# Editing an antibody against a bacterial cupin protein

A loop tyrosine, offering both an aromatic face and a hydroxyl, marks the site on this bacterial cupin domain-containing protein. The binder is an antibody Fv. All structures and binding outcomes here are computed, and none has been measured in the laboratory.

Target sequence: MPETAKTLLVDYYLTNRDTASARVFRVYKPTPPHYHATCDEYLYVFSGRGTFWMNSPESQFEFGPGRLLFFERGTVHAIPEILESPLIFLSIDTPRRHPKDIIFVNPGDGTPESFIQAHN

Starting design: VH: QVQLQESGPGLVKPSETLSLTCTVSGGSMDGYHWSWIRQPPGKGLEWIGYILPFGFTVYNPSLKSRVTISVDTAKNQFSLNLNSVTAADTAVYYCARQPDGYDDDGNNRRDFDVWGQGTPVTVSS VL: DIVMTQSPLSLPVTPGEPASMSCRSSQSLVGRDGDNLLDWYLQKPGQSPQLLIYLASNRASGVSDRFSGSGSGTNFTLKISRVEAEDVGVYYCMQNYRIPITFGPGTKVDIK

Structure prediction before any mutation:
Amino acid sequence: MPETAKTLLVDYYLTNRDTASARVFRVYKPTPPHYHATCDEYLYVFSGRGTFWMNSPESQFEFGPGRLLFFERGTVHAIPEILESPLIFLSIDTPRRHPKDIIFVNPGDGTPESFIQAHN
Amino acid sequence: QVQLQESGPGLVKPSETLSLTCTVSGGSMDGYHWSWIRQPPGKGLEWIGYILPFGFTVYNPSLKSRVTISVDTAKNQFSLNLNSVTAADTAVYYCARQPDGYDDDGNNRRDFDVWGQGTPVTVSS
Amino acid sequence: DIVMTQSPLSLPVTPGEPASMSCRSSQSLVGRDGDNLLDWYLQKPGQSPQLLIYLASNRASGVSDRFSGSGSGTNFTLKISRVEAEDVGVYYCMQNYRIPITFGPGTKVDIK
């Protein structure tokens, strides 16, 4: 994975089938509030540390390696802070994650193209 | 064609709760943000908030402490409750929708492309 | 909050002549990918607002090509190439860059 990126994330698809996708990705910058409309997501923290919330910023918590996070489609979530780099996740998406399925609460925060550089 | 229609009482007493419902016909609620917008007499437009079909809400901070928006996708409806109203809440209330994703040309659209007719609400004793 | 301003607030027009109005935002409306997150609406007398222009310069479906939008960043313009009687009403700009969504105060277009 590159040391720097223009997008917030760079990801690599390990598998990509209709029923599920598996991805490894690095987070380079905090992610603003966003959601995915068509997939549920399991995130395993492979390396790094940060803060995360879902549904409400008031419920944010710190995570580190070995943590598993899960949220259903339509769940607004964010990573407000990166505390230790490189921040790398394994993701399982059910059904598979489509690259454009990224919806920001604030449209000025980005687009799928600025959010993630996907490698299939 | 998708159509939106507001319904509810046109007169509300001060300190009570204003309750409105928007009925969506001619299409699915999926893929859109569903908003309430108001317009006081002779004045401009104020966005109140929106709801997503799966229930997530975003409110104007100026109204957040008094507003609740809810959705019933089985009825193709979403609703507004505004608590503790005063004369300042007298307005025409509109429901409207906005796309939540990219169109075929890659445009990130959040314009209000369909509006209800509006329903006047007067707060008076 | 992003403050939206419009000028003129009142714009008397003669049918057949061009008209122009402006909208200004208190901060840039350019999203990370370069889009200008600014829309224009017309509210005709006694009617709900209707979308005219999205993303600063794109005409909504069914909107006459007499309307055009331009501008970037904090300064935006709506033009009507030839005013018709049906164009009477209040024109609002709106930003959707960041919550809360905010509207300008409107430019009221009336026949002289």

H: and L: mark the antibody's heavy and light chains, and unprefixed residues belong to the target. Numbering runs sequentially along each chain.

The tyrosine is Y35, which meets H:H33, H:L52 and H:D100. CDR-H2 also reaches G74 and V76, while CDR-H3 and the light chain meet a stretch of loop and helix from I103 to S114. Each mutant is made from, and compared with, the working design, the best so far.

## Mutant 1

What happens when H:Y102S, L:D33Q and L:Y97P are made together?

The mutant scores below the working design, which is kept. Originally, H:Y102 in CDR-H3 rests against T111 and P112, L:D33 in CDR-L1 touches T111, and L:Y97 in CDR-L3 forms a backbone hydrogen bond with G108. The mutant cannot be placed reliably, so its contacts are unknown. Serine removes a ring and proline restricts the backbone, but neither can be singled out.

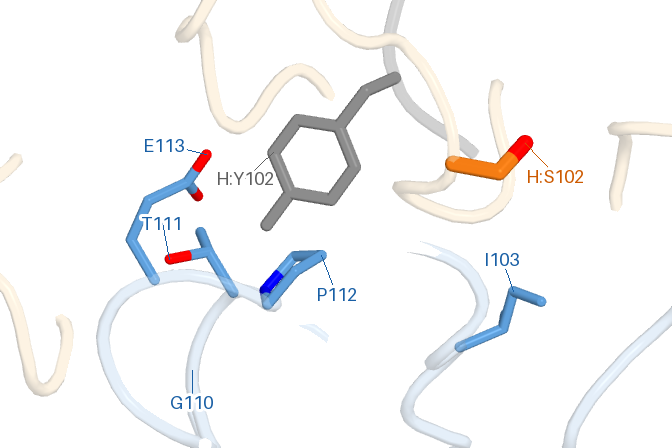
H:Y102S near I103 and G110 to E113, with the old side chain gray, the new one orange and target residues blue, as in all close-ups. The close-ups each come from a single predicted structure, whose polar contacts are dashed; only those that persist from model to model count as bonds in the text.

## Mutant 2

How does H:N108D, which adds a negative charge to CDR-H3, affect the complex?

Predicted affinity is about the same, and the edit is not kept. Aspartate is close to asparagine in shape and touches T111 just as it does. Nearby, H:Y102 moves from T111 and P112 to K100, D101 and I103, apparently an even trade.

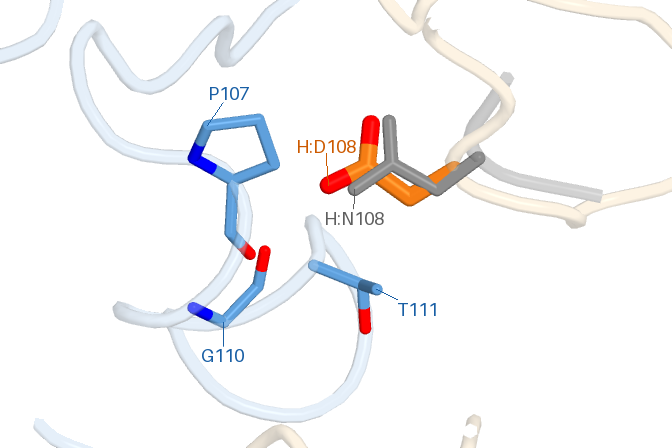
H:N108D beside P107, G110 and T111.

## Mutant 3

What comes of combining L:D33T, L:N96V and L:R98L?

Predicted affinity is far lower, and all three are dropped. Beforehand, L:D33 touches T111, while in CDR-L3 L:N96 grazes P107 and L:R98 lies against N106. No trustworthy placement emerges for the mutant. Each edit makes a side chain less polar, which may suit this largely polar stretch poorly, though their effects cannot be separated.

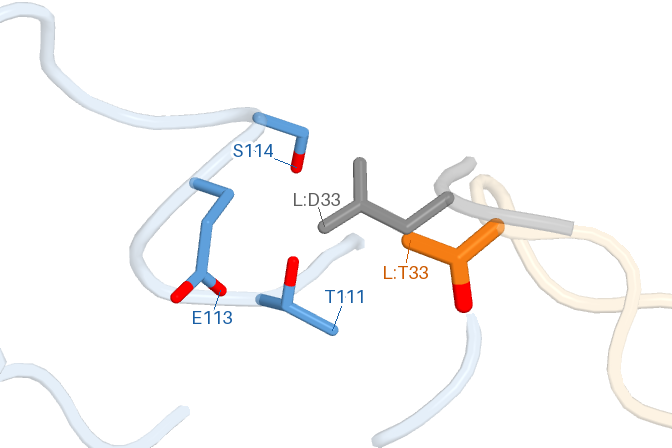
L:D33T with T111, E113 and S114.

## Mutant 4

What does H:F56Y, an added hydroxyl in CDR-H2, do?

The mutant is superior by the score and becomes the working design. Phenylalanine contacts V76, and tyrosine keeps that contact while also reaching N55. A ring with a polar tip plausibly suits a patch where a hydrophobic valine sits beside an amide.

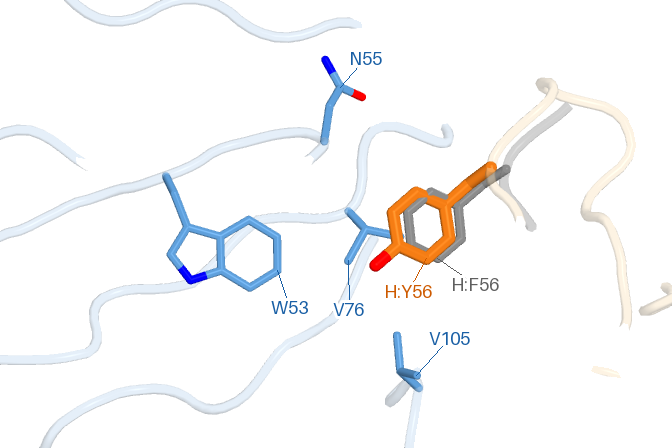
H:F56Y among W53, N55, V76 and V105.

## Mutant 5

How does L:R32K, exchanging one positive side chain for another in CDR-L1, fare?

It is predicted to stabilize the complex and is carried forward. Arginine lies against D109, G110 and S114 and hydrogen-bonds to the D109 backbone. Lysine touches the same residues and keeps a positive charge near the acidic D109, but lacks that bond. The contacts do not explain the gain.

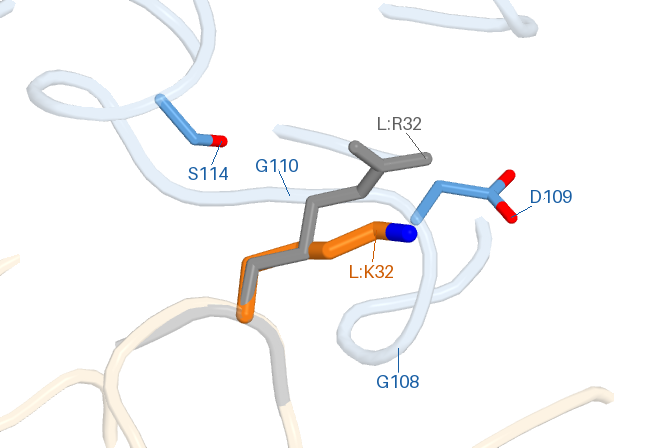
L:R32K beside G108, D109, G110 and S114.

## Mutant 6

What is the effect of L:N96D in CDR-L3?

The mutant scores level with the working design, which stays. Both asparagine and aspartate only brush P107, so the new charge probably has little on the target to attract or repel.

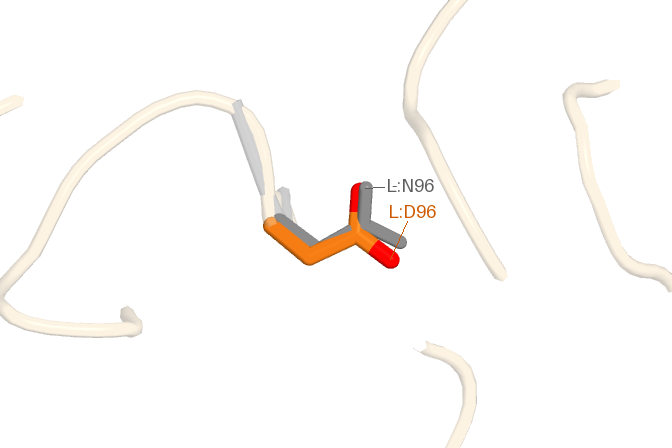
L:N96D, with no target residue near enough to be drawn.

## Mutant 7

What follows from H:R110L in CDR-H3?

The edit is predicted to destabilize the complex greatly and is rejected. Arginine leans on P107 and hydrogen-bonds to the F104 backbone. Leucine preserves the proline contact, but its side chain cannot donate a hydrogen bond. Losing that bond, and perhaps the charge, is the likely cost.

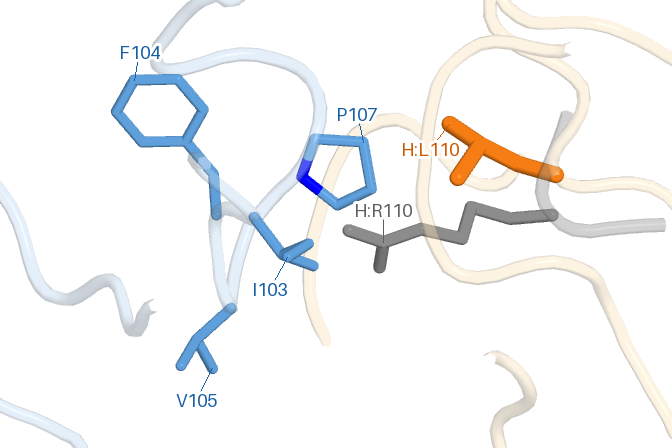
H:R110L against I103, F104, V105 and P107.

## Mutant 8

How do H:F54I, H:Y56W and L:Y97N perform together?

The mutant is far inferior by the score and is discarded. In the working design, H:F54 in CDR-H2 covers R73 and G74, H:Y56 meets N55 and V76, and L:Y97 pairs with the G108 backbone. The mutant's binding position is too uncertain to read. Reshaping three aromatic residues at once may spoil the fit, but no single edit can be blamed.

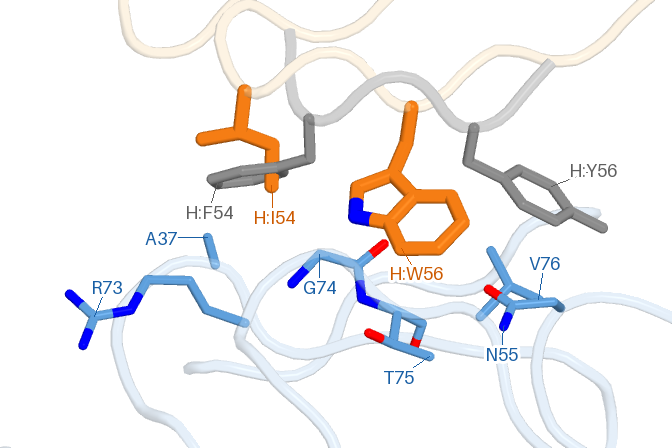
H:Y56W and H:F54I near A37, N55 and R73 to V76.

## Mutant 9

What results from H:F54L, L:N96D and L:I99A?

Predicted affinity is much higher, and all three edits enter the working design. H:L54 touches E72 and G74, where phenylalanine touches R73 and G74. L:D96 still just grazes P107. In CDR-L3, L:A99 retains isoleucine's hydrogen bond to N106, which uses the antibody's backbone and needs no large side chain.

Elsewhere, H:Y50 gains a hydrogen bond to the V105 backbone and H:Y56 reaches W53 and V105, while H:Y102 loses a hydrogen bond to E113. The smaller side chains may let CDR-H2 settle closer. L:N96D is neutral alone, which points toward the other edits without separating them.

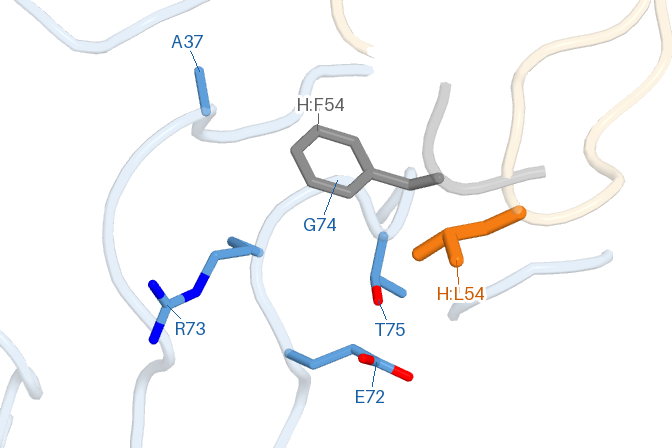
H:F54L beside A37 and E72 to T75.

## Mutant 10

Where do H:L54F, H:R110L and L:Y97F leave the design?

It scores far below the working design, so none is kept. H:F54 returns from E72 to R73, keeping G74, and L:F97 preserves tyrosine's contact and backbone bond with G108. H:L110 touches P107 but forfeits arginine's hydrogen bonds, which now reach the backbones of F104 and V105. Given mutant 7, that edit could account for the drop.

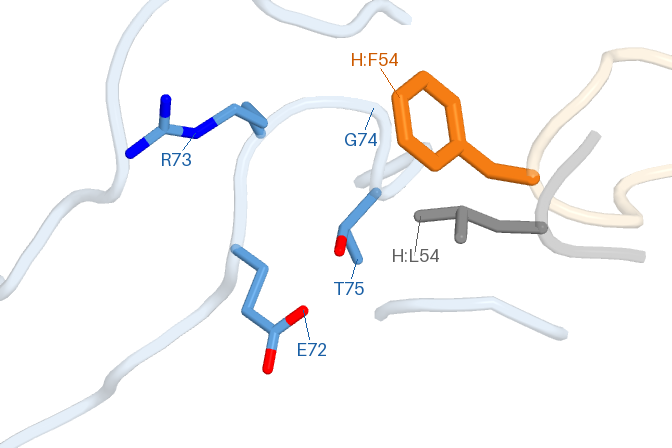
H:L54F with E72, R73, G74 and T75.

## Mutant 11

What about H:L54A, H:R110L and L:D33S?

The set is predicted to destabilize the complex severely and is dropped. H:A54 keeps G74 but no longer reaches E72, and L:S33 only skims T111, which aspartate rests against. H:L110 again holds P107 without the bonds to F104 and V105. That loss is the main suspect, although the shortened side chains may contribute.

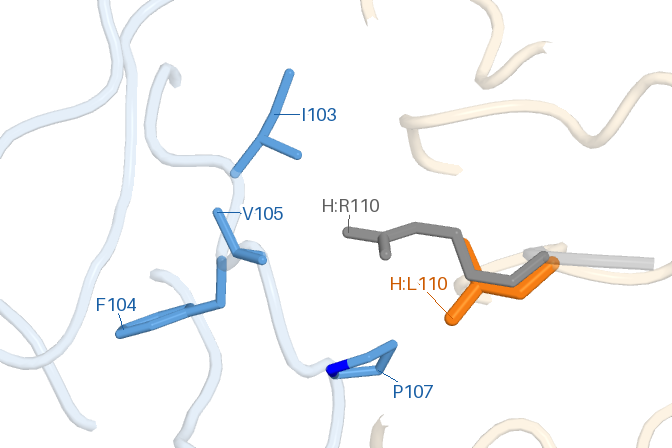
H:R110L near I103, F104, V105 and P107.

## Mutant 12

How does the complex respond to H:D100S in CDR-H3?

Predicted affinity is essentially unchanged, and aspartate stays. Serine keeps the hydrogen bond to Y35 while giving up aspartate's packing against Y35 and I103. A small polar group therefore seems sufficient, with no need for a negative charge.

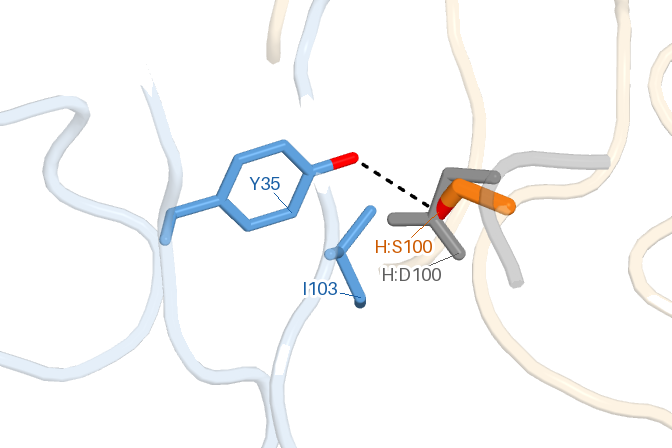
H:D100S beside Y35 and I103.

## Mutant 13

What do H:L54H, H:Y102V and H:R110N do in combination?

The mutant is inferior by the score and is set aside. H:H54 keeps G74 but loses E72, and H:V102 makes only glancing contact with P112, where tyrosine sits firmly. H:N110 touches P107 without bonding to F104 or V105. Asparagine can donate hydrogen bonds but is probably too short here, though its share of the loss is not isolated.

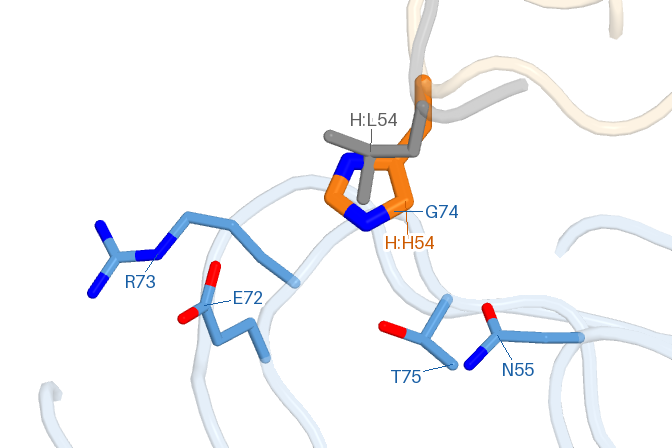
H:L54H among N55 and E72 to T75.

## Mutant 14

What does H:L54H do alone?

It scores on a par with the working design, and leucine remains. Histidine again touches G74 without E72, so the E72 contact appears dispensable. This suggests that the loss in mutant 13 comes from its CDR-H3 edits.

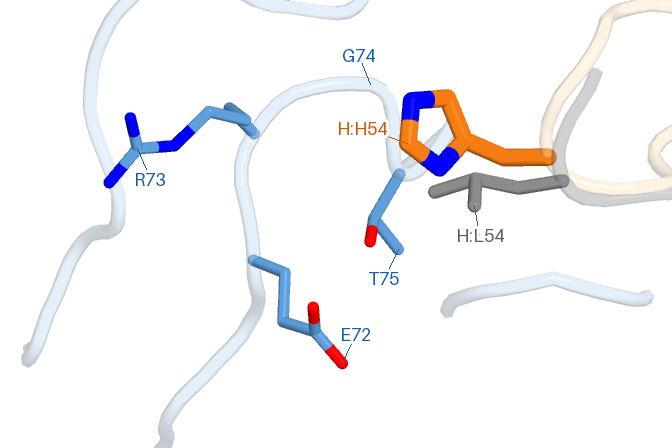
H:L54H with E72, R73, G74 and T75.

## Mutant 15

What happens with tyrosines introduced by H:H33Y, L:D33Y and L:D96Y?

Predicted affinity falls sharply, and the working design stands. The antibody shifts on the target. In CDR-H1, H:Y33 trades histidine's hydrogen bond to Y35 for one to the F104 backbone and a contact with P107. L:Y33 goes beyond aspartate's T111 contact, hydrogen-bonding to T111 and the backbones of E113 and S114. L:Y96 presses against P107 and bonds backbone to backbone with G108.

Meanwhile, H:L54 leaves E72 and G74 for Y35 and A37, and H:Y56 loses W53. The added bulk may displace CDR-H2 at a cost the new contacts cannot repay.

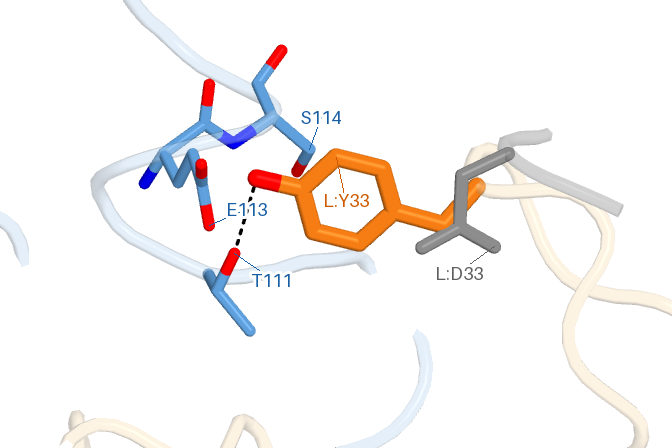
L:D33Y near T111, E113 and S114, with the old binder laid onto the new pose.

## Mutant 16

How does H:Y102I in CDR-H3 compare?

The score is much the same, and tyrosine is retained. Isoleucine rests against P112 as the ring does, suggesting that a sizeable hydrophobic side chain serves here, aromatic or not.

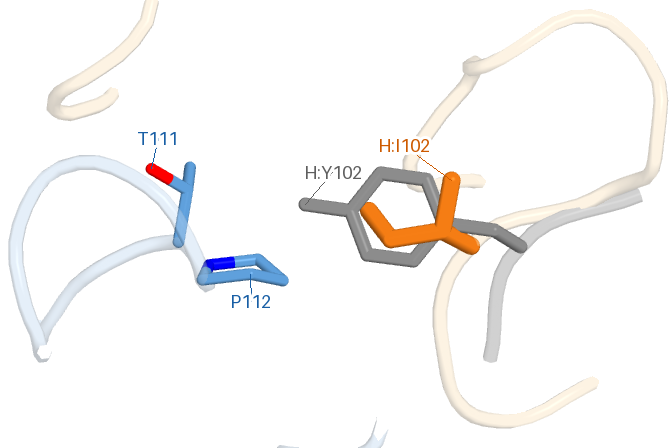
H:Y102I beside T111 and P112.

## What this target wants

The best design is mutant 9, which carries H:F54L, H:F56Y, L:R32K, L:N96D and L:I99A. It scores far above the starting design, and its interface is predicted with confidence.

Final design: VH: QVQLQESGPGLVKPSETLSLTCTVSGGSMDGYHWSWIRQPPGKGLEWIGYILPLGYTVYNPSLKSRVTISVDTAKNQFSLNLNSVTAADTAVYYCARQPDGYDDDGNNRRDFDVWGQGTPVTVSS VL: DIVMTQSPLSLPVTPGEPASMSCRSSQSLVGKDGDNLLDWYLQKPGQSPQLLIYLASNRASGVSDRFSGSGSGTNFTLKISRVEAEDVGVYYCMQDYRAPITFGPGTKVDIK

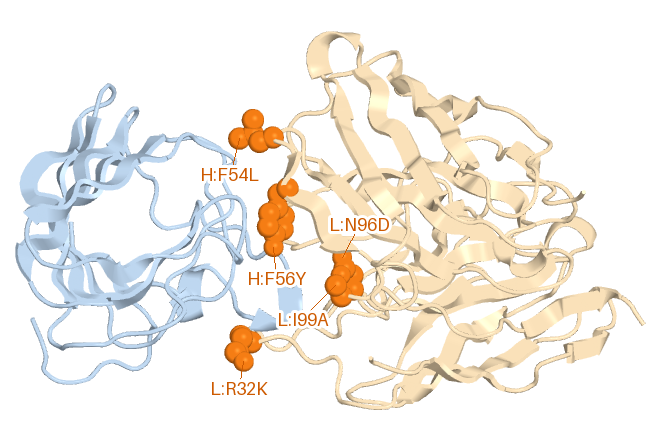
The whole final complex, with the target pale blue, the binder pale orange and side chains that differ from the start as orange spheres.

The predictions favor a binder that grips the backbone from F104 to G108. The clearest need is H:R110, a long hydrogen-bond donor that reaches F104 and V105 while lying against P107. H:Y50 adds a bond to V105. L:Y97 and L:A99 use their own backbones to hold G108 and N106, and alanine suffices at the latter position.

Around that core, the predictions favor tyrosine at H:56, over W53, N55, V76 and V105, and lysine at L:32, beside D109. Y35 is held by H:H33, H:L52 and a small polar residue at H:100, either aspartate or serine. Leucine or histidine serves at H:54, tyrosine or isoleucine at H:102, and asparagine or aspartate at H:108 and L:96.

Above all, the predictions argue against leucine at H:110. They also disfavor adding several bulky rings together and, less certainly, changing L:D33, which is edited only in combinations that score lower. Extra hydrogen bonds are no guarantee of higher predicted affinity when the antibody shifts to make them.